The target is a DUF72 domain-containing protein from the TACK group: MLKIGACGWGLRGGKNAYFREFDVVELQSTFYRPVPSKTLEKYRQEAPPGFEYSVKAWQAITHPVSSPTWKKAGKMPELGDPLGLGHLRPTPENFRAWDLILDECRVLGSSFLVIQTPPSFGCNEKAKSGMIDFLSKVERSSLTLGWEPRGDWSRRPEEVGRICERLSLVHVVDPLRRLPALESEVVYFRLHGLGGDETNYKYRYTDSDLSRLASIISTFAESKKVYVMFNNISMGEDALRLKSIMKSLKS

The starting design is a 63-residue minibinder: MDLEKLKKLPPDEQIAEVFKFAYQKYLKNKSEDERDEFFVDFFDNVVGDEGEINFENLEKYLK

Computed backbone of the complex, before any changes:
């Protein structure tokens, strides 16, 4: 199974155009602040049969309150001690944030949650033990959890692999930068553009890039559930171009 | 809205300015639910993974 989509309603016609062309989206609004249940119910009802919503986990569990991403949310959460937020800390605040995330995923009918940690959540023993403690205690229902680490974890793929294996996490990667650190039945790729340090959102993928990506996808898609999610400015157009390439390979 | 002036602001001020503009032009007579839907749609159409505004999409979204 292969689903190609984007990190948002990335076509000119917005959500309605997106539903006509794609069968998966990763919501970004869920990262900034909780989305009201009525809105998520509407999103579920509007989607065609078989359409999947992936959710980017709320920054409350990943990003400390000092992160500039909180300013973009327009308000701060009332979950208790702000210093308990972020970095997957096993705190009452993060457990409360998790419960809200889980409820959103249940209302939306999402099967995949992307947990993206910031570079300030580095590869050290405190971070590892806190993450393990937190994620081993949370309820998952039927969600598949993906982890996309940033920062010095990229120099420690064996550590990433061990944590993902222990916690049953999908290692979310940009496949044009690195491959997953472990084998899993679900593969989740996020494309952040080439030429920058982890991200270059202005990047427009070339035909050569997309052919290389198609080759990588083909090594997984015959036996695994594969998601490919574009996250650059031209994400909708580039996703359509990749779909066309994959379709021609099947013929 | 003056996109070149907007681009020169810090990222957190950019988002705030967009919401001020949208409120005055589209949202002031809308329900709280409609305003929340705008917020969700704005982030999912216009704001990238790290919270940077996609100015090409912003221009199209607000027209």
């Amino acid at each position: 199974m292969l689903k190609i989509g984007a990190c948002g309603w990335g076509l000119r016609g917005g959500k309605n155009a997106y539903f006509r062309e794609f069968d998966v989206v990763e919501l970004q609004s869920t990262f900034y602040r909780p989305v009201p249940s009525k809105t998520l119910e509407k999103y579920r009802q509007e989607a065609p049969p078989g359409f999947e919503y992936s959710v980017k986990a709320w920054q409350a569990i990943t990003h400390p309150v000092s992160s500039p991403t909180w300013k973009k949310a327009g308000k701060m959460p009332e979950l208790g001690d702000p210093l308990g937020l972020g970095h997957l800390r096993p705190t009452p605040e993060n457990f409360r944030a998790w419960d809200l995330i889980l409820d959103e995923c249940r209302v939306l009918g999402s099967s995949f949650l992307v947990i993206q940690t910031p570079p300030s959540f580095g590869c050290n023993e405190k971070a590892k033990s806190g993450m393990i403690d937190f994620l081993s205690k949370v309820e998952r229902s039927s969600l598949t959890l993906g982890w996309e680490p940033r920062g010095d974890w990229s120099r420690r793929p064996e550590e990433v692999g061990r944590i993902c294996e222990r916690l049953s996490l999908v290692h979310v990667v940009d496949p044009l930068r690195r491959l997953p650190a472990l084998e899993s039945e679900v593969v989740y790729f996020r494309l952040h553009g080439l030429g920058g340090d982890e991200t270059n959102y202005k990047y427009r993928y070339t035909d050569s890039d997309l052919s290389r990506l198609a080759s990588i996808i083909s090594t997984f898609a015959e036996s695994k559930k594969v998601y490919v999610m574009f996250n650059n400015i031209s994400m909708g157009e580039d996703a359509l171009r990749l779909k066309s390439i994959m379709k021609s390979l099947k013929s | 809205m003056d996109l070149e002036k907007l681009k020169k602001l810090p990222p957190d001020e950019q988002i705030a300015e967009v919401f001020k503009f949208a409120y005055q032009k589209y949202l002031k007579n809308k329900s709280e639910d409609e305003r929340d839907e705008f917020f969700v749609d704005f982030f999912d159409n216009v704001v990238g993974d790290e919270g940077e505004i996609n100015f090409e999409n912003l221009e199209k979204y607000l027209k």

The target site consists largely of loops. It includes a glycine-rich stretch around W9 and R12, a region of helices and loops from S29 to Y43, the lysines K72 and K75, and loops bearing H192, Y201 and N231. All structures and binding effects described here come from computation, not measurement. The starting design, which has no reliable pose on the target, is the first incumbent, meaning the best design so far.

## Candidate 1: V40E/G51A

The binder's V40 in helix 3 becomes glutamate, and G51 in strand 2 becomes alanine. Neither has dependable starting contacts. Predicted affinity is lower, and with the pose still uncertain, the cause is unclear.

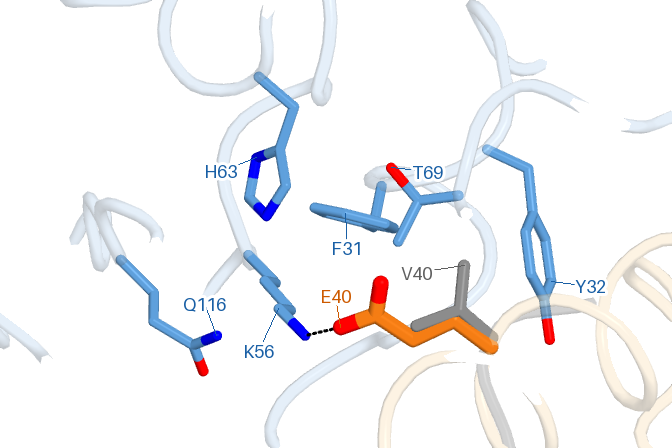
V40E near target Y32, K56 and H63, with the old binder overlaid on the new pose, the old side chain gray, the new orange and target residues blue. Each close-up shows one of several predicted models, with close polar atoms joined by dashes; the discussion ignores those that don't recur across predictions.

## Candidate 2: G51W

The same strand glycine now becomes a bulky tryptophan. This is predicted to impair binding. Losing glycine's backbone freedom could matter in both G51 variants, but there is no trustworthy pose to check.

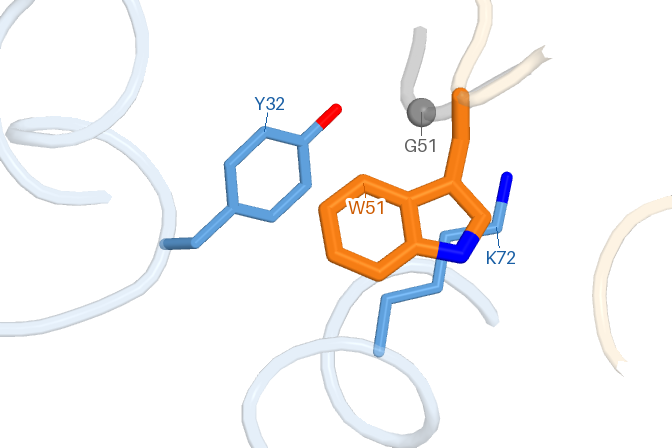
G51W with target Y32 and K72.

## Candidate 3: D12Q/D33S/D49Q/E50Q

Four acidic binder residues, in helix 2, helix 3, strand 1 and a loop, become neutral. Predicted affinity falls, and placement remains uncertain. Removing negative charge may be unhelpful against a site rich in lysine and arginine.

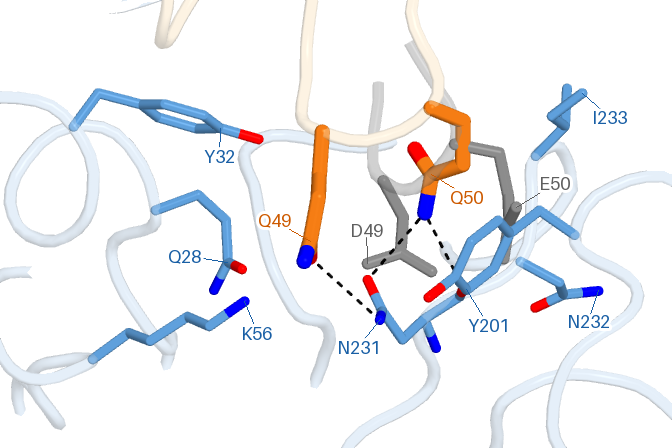
D49Q/E50Q near target K56, Y201 and N231, with the old binder overlaid on the new pose.

## Candidate 4: F39R/V40Q

Two hydrophobic neighbors in binder helix 3 become charged and polar, respectively. The pair is predicted to impair binding. No clear pose emerges, and their effects cannot be separated.

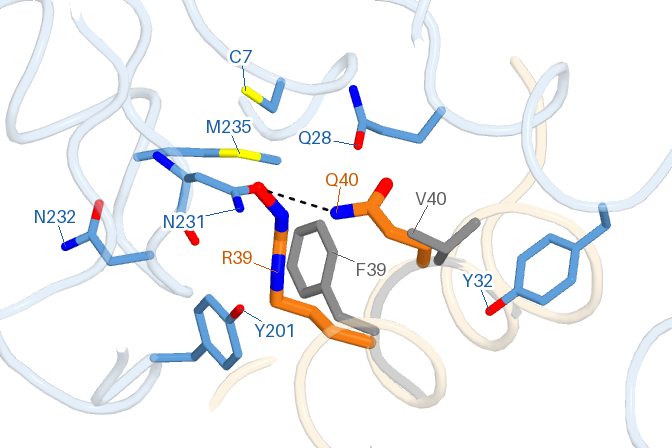
F39R/V40Q near target Y32, Y201 and N231, with the old binder overlaid on the new pose.

## Candidate 5: D36L/D49P

Binder aspartates in helix 3 and strand 1 become leucine and proline. Predicted affinity is lower, so the starting design remains the incumbent. The pose is unresolved, though lost charge or proline's poor fit to strands could contribute.

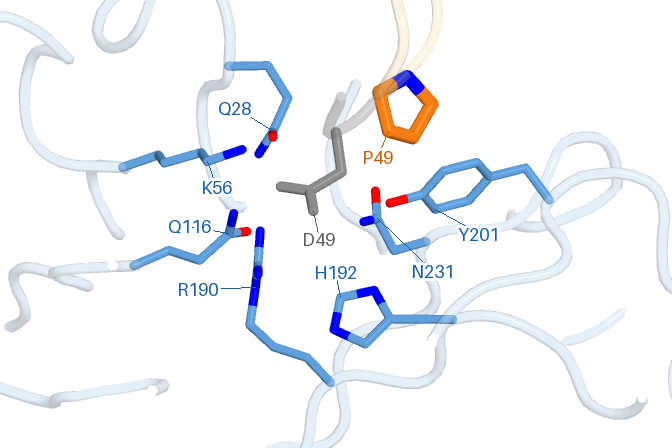
D49P with target K56, H192, Y201 and N231.

## Candidate 6: N57L

In binder helix 4, the polar N57, with no assignable contacts, becomes leucine. Predicted affinity is far higher, and this candidate becomes the incumbent. The binder now adopts a well-defined pose, with L57 against target G10 and R12. Leucine probably suits the exposed backbone at the glycine and the nonpolar stem of the arginine.

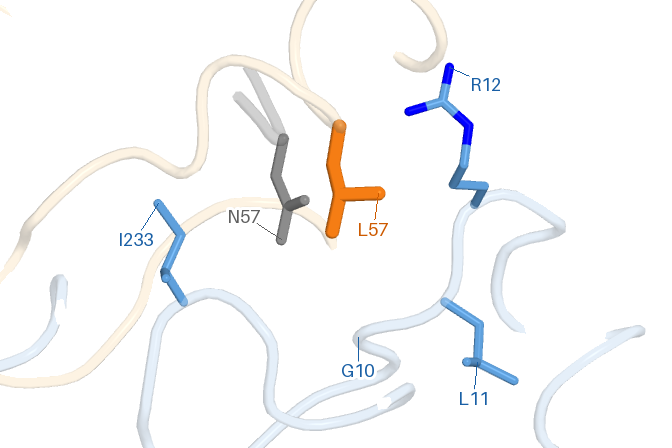
N57L with target G10, L11, R12 and I233.

## Candidate 7: F39D

The binder's F39, in helix 3, rests against target R33 and is changed to aspartate. The mutation is predicted to impair binding severely, and the defined pose disappears. Although aspartate could in principle pair with arginine, this position seems to need the broad packing surface of a ring.

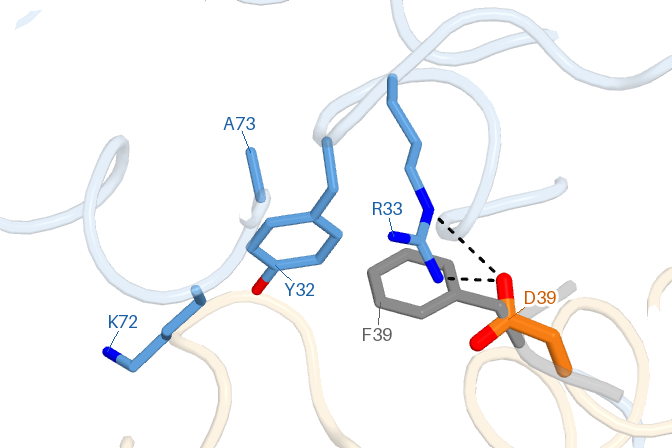
F39D with target Y32, R33, K72 and A73.

## Candidate 8: V40Q

Glutamine replaces binder V40, which nestles among target S29, V35, T39 and Y43. Predicted affinity drops sharply. The binder can no longer be placed reliably, suggesting that a longer, polar side chain fits this partly hydrophobic patch poorly.

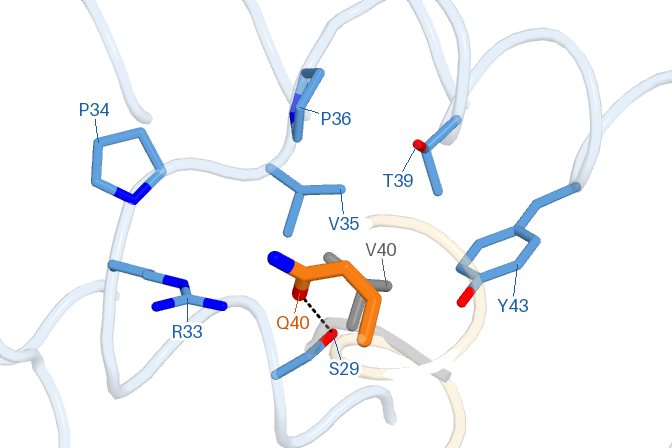
V40Q with target S29, V35, T39 and Y43.

## Candidate 9: I53E/E56K

Binder I53 in strand 2, which grazes target Y201, becomes acidic. E56 in helix 4, which forms a salt bridge with target R204, reverses charge. Together they give a much lower predicted affinity.

The pose shifts: E53 lies against target K202 and I233, and K56 has no stable partner. Contacts appear elsewhere, including a salt bridge from binder D12 to target K71, but binder D49 loses its bridges to target K56 and R150. Disrupted charge pairing is a plausible cause, though either mutation could drive it.

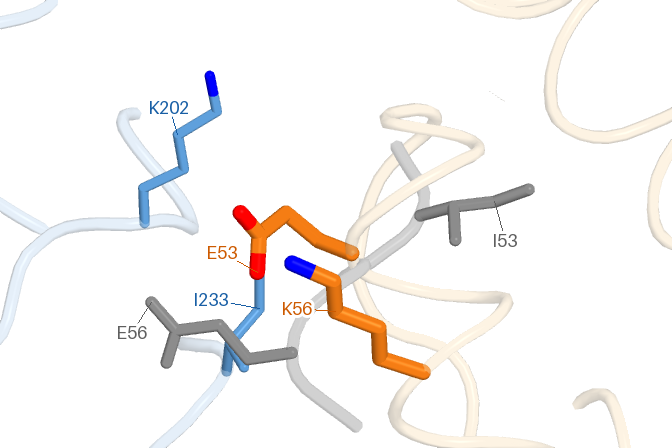
I53E/E56K near target K202 and I233, with the old binder overlaid on the new pose.

## Candidate 10: V40N

Binder V40, still facing target S29, V35, T39 and Y43, becomes asparagine. Predicted affinity is far lower, and the pose is again uncertain. Since asparagine is close to valine in size, polarity looks like a better explanation than length alone for both amide variants.

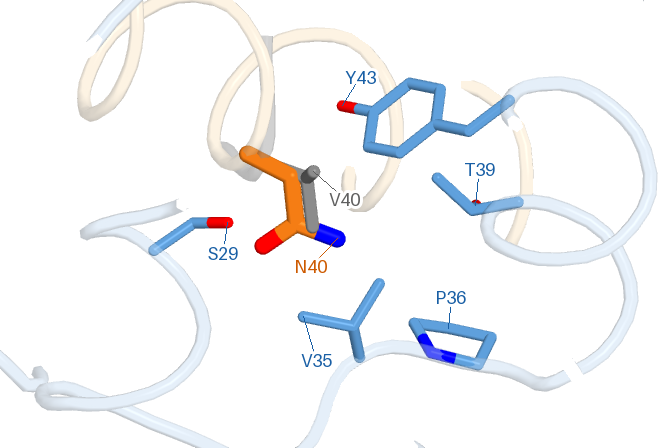
V40N with target S29, V35, T39 and Y43.

## Candidate 11: K60D

K60 in binder helix 4 lies along target R12 and hydrogen bonds to its backbone. Replacing it with aspartate is predicted to improve binding, and the mutation joins N57L in the incumbent.

D60 only brushes R12. Binder D49 gains contact with target T199 but loses its salt bridges, and binder D41 loses a hydrogen bond to target Y43. These contacts do not readily explain the gain, which may come from removing a positive charge beside an arginine.

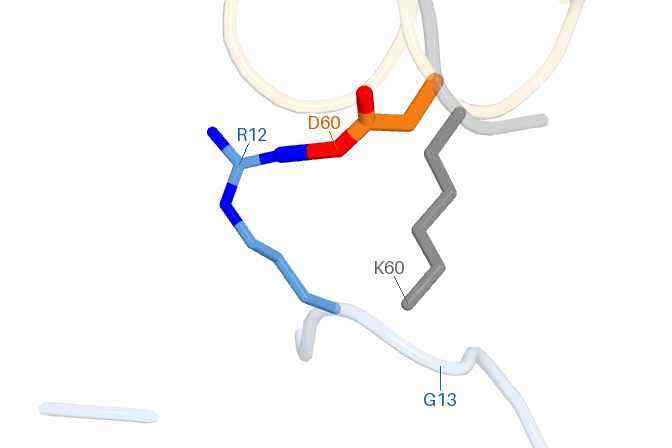
K60D with target R12 and G13.

## Candidate 12: N54R

Binder loop residue N54 touches target Y201 and hydrogen bonds to the backbone of I233. With arginine in its place, predicted affinity is much lower. R54 hydrogen bonds to target N231 and contacts M235, while binder D49 loses its hydrogen bonds to target H192 and N231 and sits near the like-charged E26. The long arginine seems to make its contacts at D49's expense.

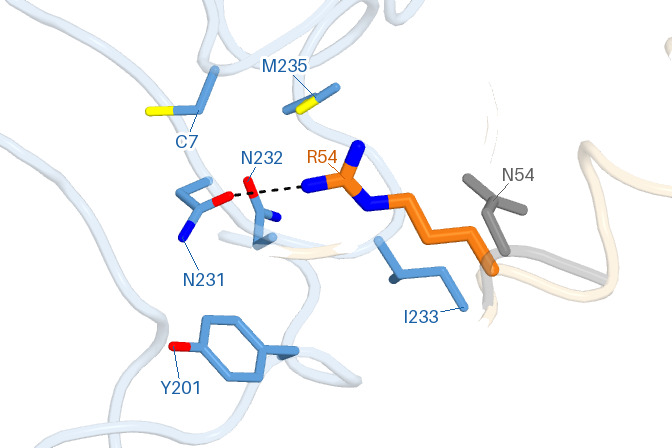
N54R with target Y201, N231, I233 and M235.

## Candidate 13: D49W

Tryptophan replaces D49 in binder strand 1, which hydrogen bonds to target H192 and N231 and lies against T199 and Y201. A large loss of predicted affinity follows. W49 contacts target Q116 and Y201 but makes none of those hydrogen bonds, and binder E50 and N54 lose packing. Added bulk apparently cannot substitute for a compact polar network.

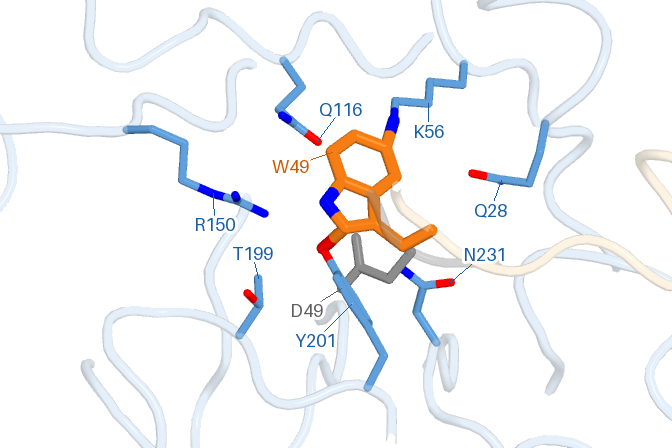
D49W with target Q116, T199, Y201 and N231.

## Candidate 14: D33E/V40A

In binder helix 3, D33, salt-bridged to target K38, lengthens to glutamate. V40, among target S29, V35, T39 and Y43, shrinks to alanine. Predicted affinity is higher, and both mutations are carried forward.

E33 trades the bridge for contact with target P36, and A40 retains only V35. Binder E37 now reaches target T39, and binder E50 gains a backbone hydrogen bond with target K72. Alanine may let the helix settle differently while keeping position 40 nonpolar, but neither mutation is tested alone.

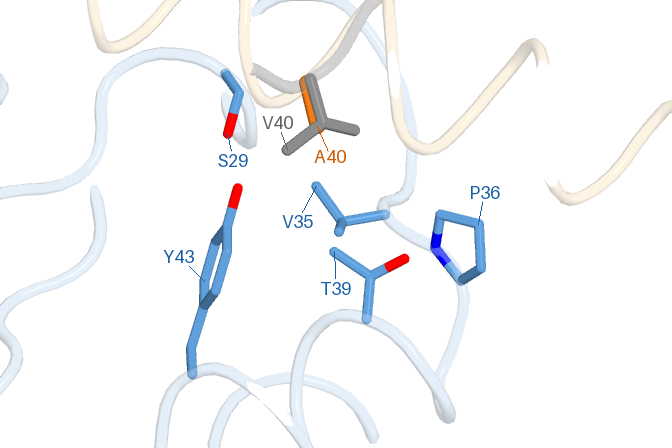
V40A with target S29, V35, T39 and Y43.

## Candidate 15: D12E/N45S/V46A/Y61F

Binder D12 in helix 2 skims target P68 and K72, and N45 in helix 3 leans on target W9. Binder V46 and Y61, in helices 3 and 4, have no persistent target contacts. Mutating all four is predicted to improve binding, making this the incumbent.

S45 only grazes W9, and the other three have no stable target partner. The gains lie elsewhere: binder D41 regains its hydrogen bond to target Y43, L57 reaches target L11, and D60 hydrogen bonds to the target's G13 backbone. The benefit is probably indirect and cannot be assigned to one mutation.

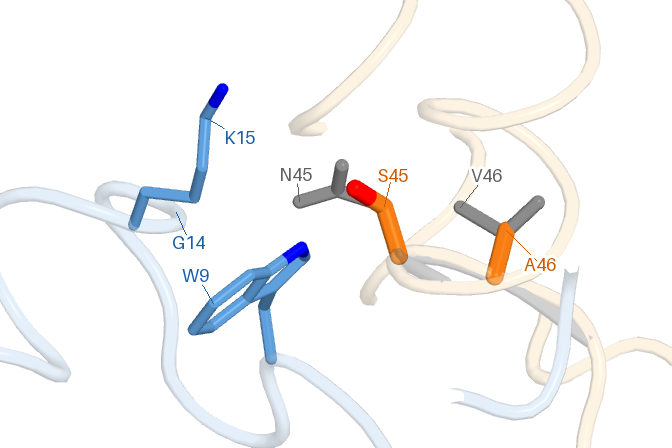
N45S/V46A with target W9, G14 and K15.

## The final design and what the target favors

Candidate 15 is the best overall, with far higher predicted affinity than the start and a confidently modelled interface: MDLEKLKKLPPEEQIAEVFKFAYQKYLKNKSEEERDEFFADFFDSAVGDEGEINFELLEDFLK

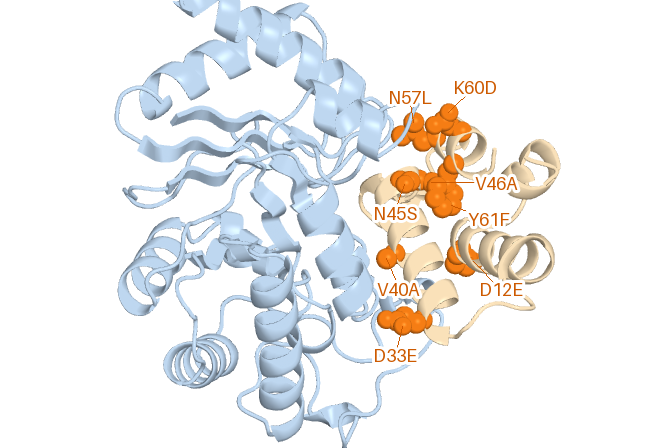
The final complex, with the target pale blue, the binder pale orange and side chains that differ from the start as orange spheres.

The predictions favor nonpolar side chains at three binder positions. Leucine at 57, the one mutation to give a large gain, covers target G10, L11 and R12. Position 39 suits an aromatic ring against target R33, and position 40 suits a small side chain, alanine or valine, against target V35.

They also favor compact polar residues at 49 and 54: aspartate to hydrogen bond with target H192 and N231, and asparagine to reach the target's I233 backbone. Binder D44, never varied, adds hydrogen bonds to target W9, Q28 and S29.

Around these, an acidic surface complements the basic site. Binder E32, D36, E37, D41 and E50 form modelled salt bridges with target K75, R33, K42, K15 and R150, respectively, and aspartate is preferred to lysine at binder position 60.

The predictions argue against polar side chains at 40, aspartate at 39, bulky replacements at 49 or 54 and, more tentatively, stripping acidic residues from the binder.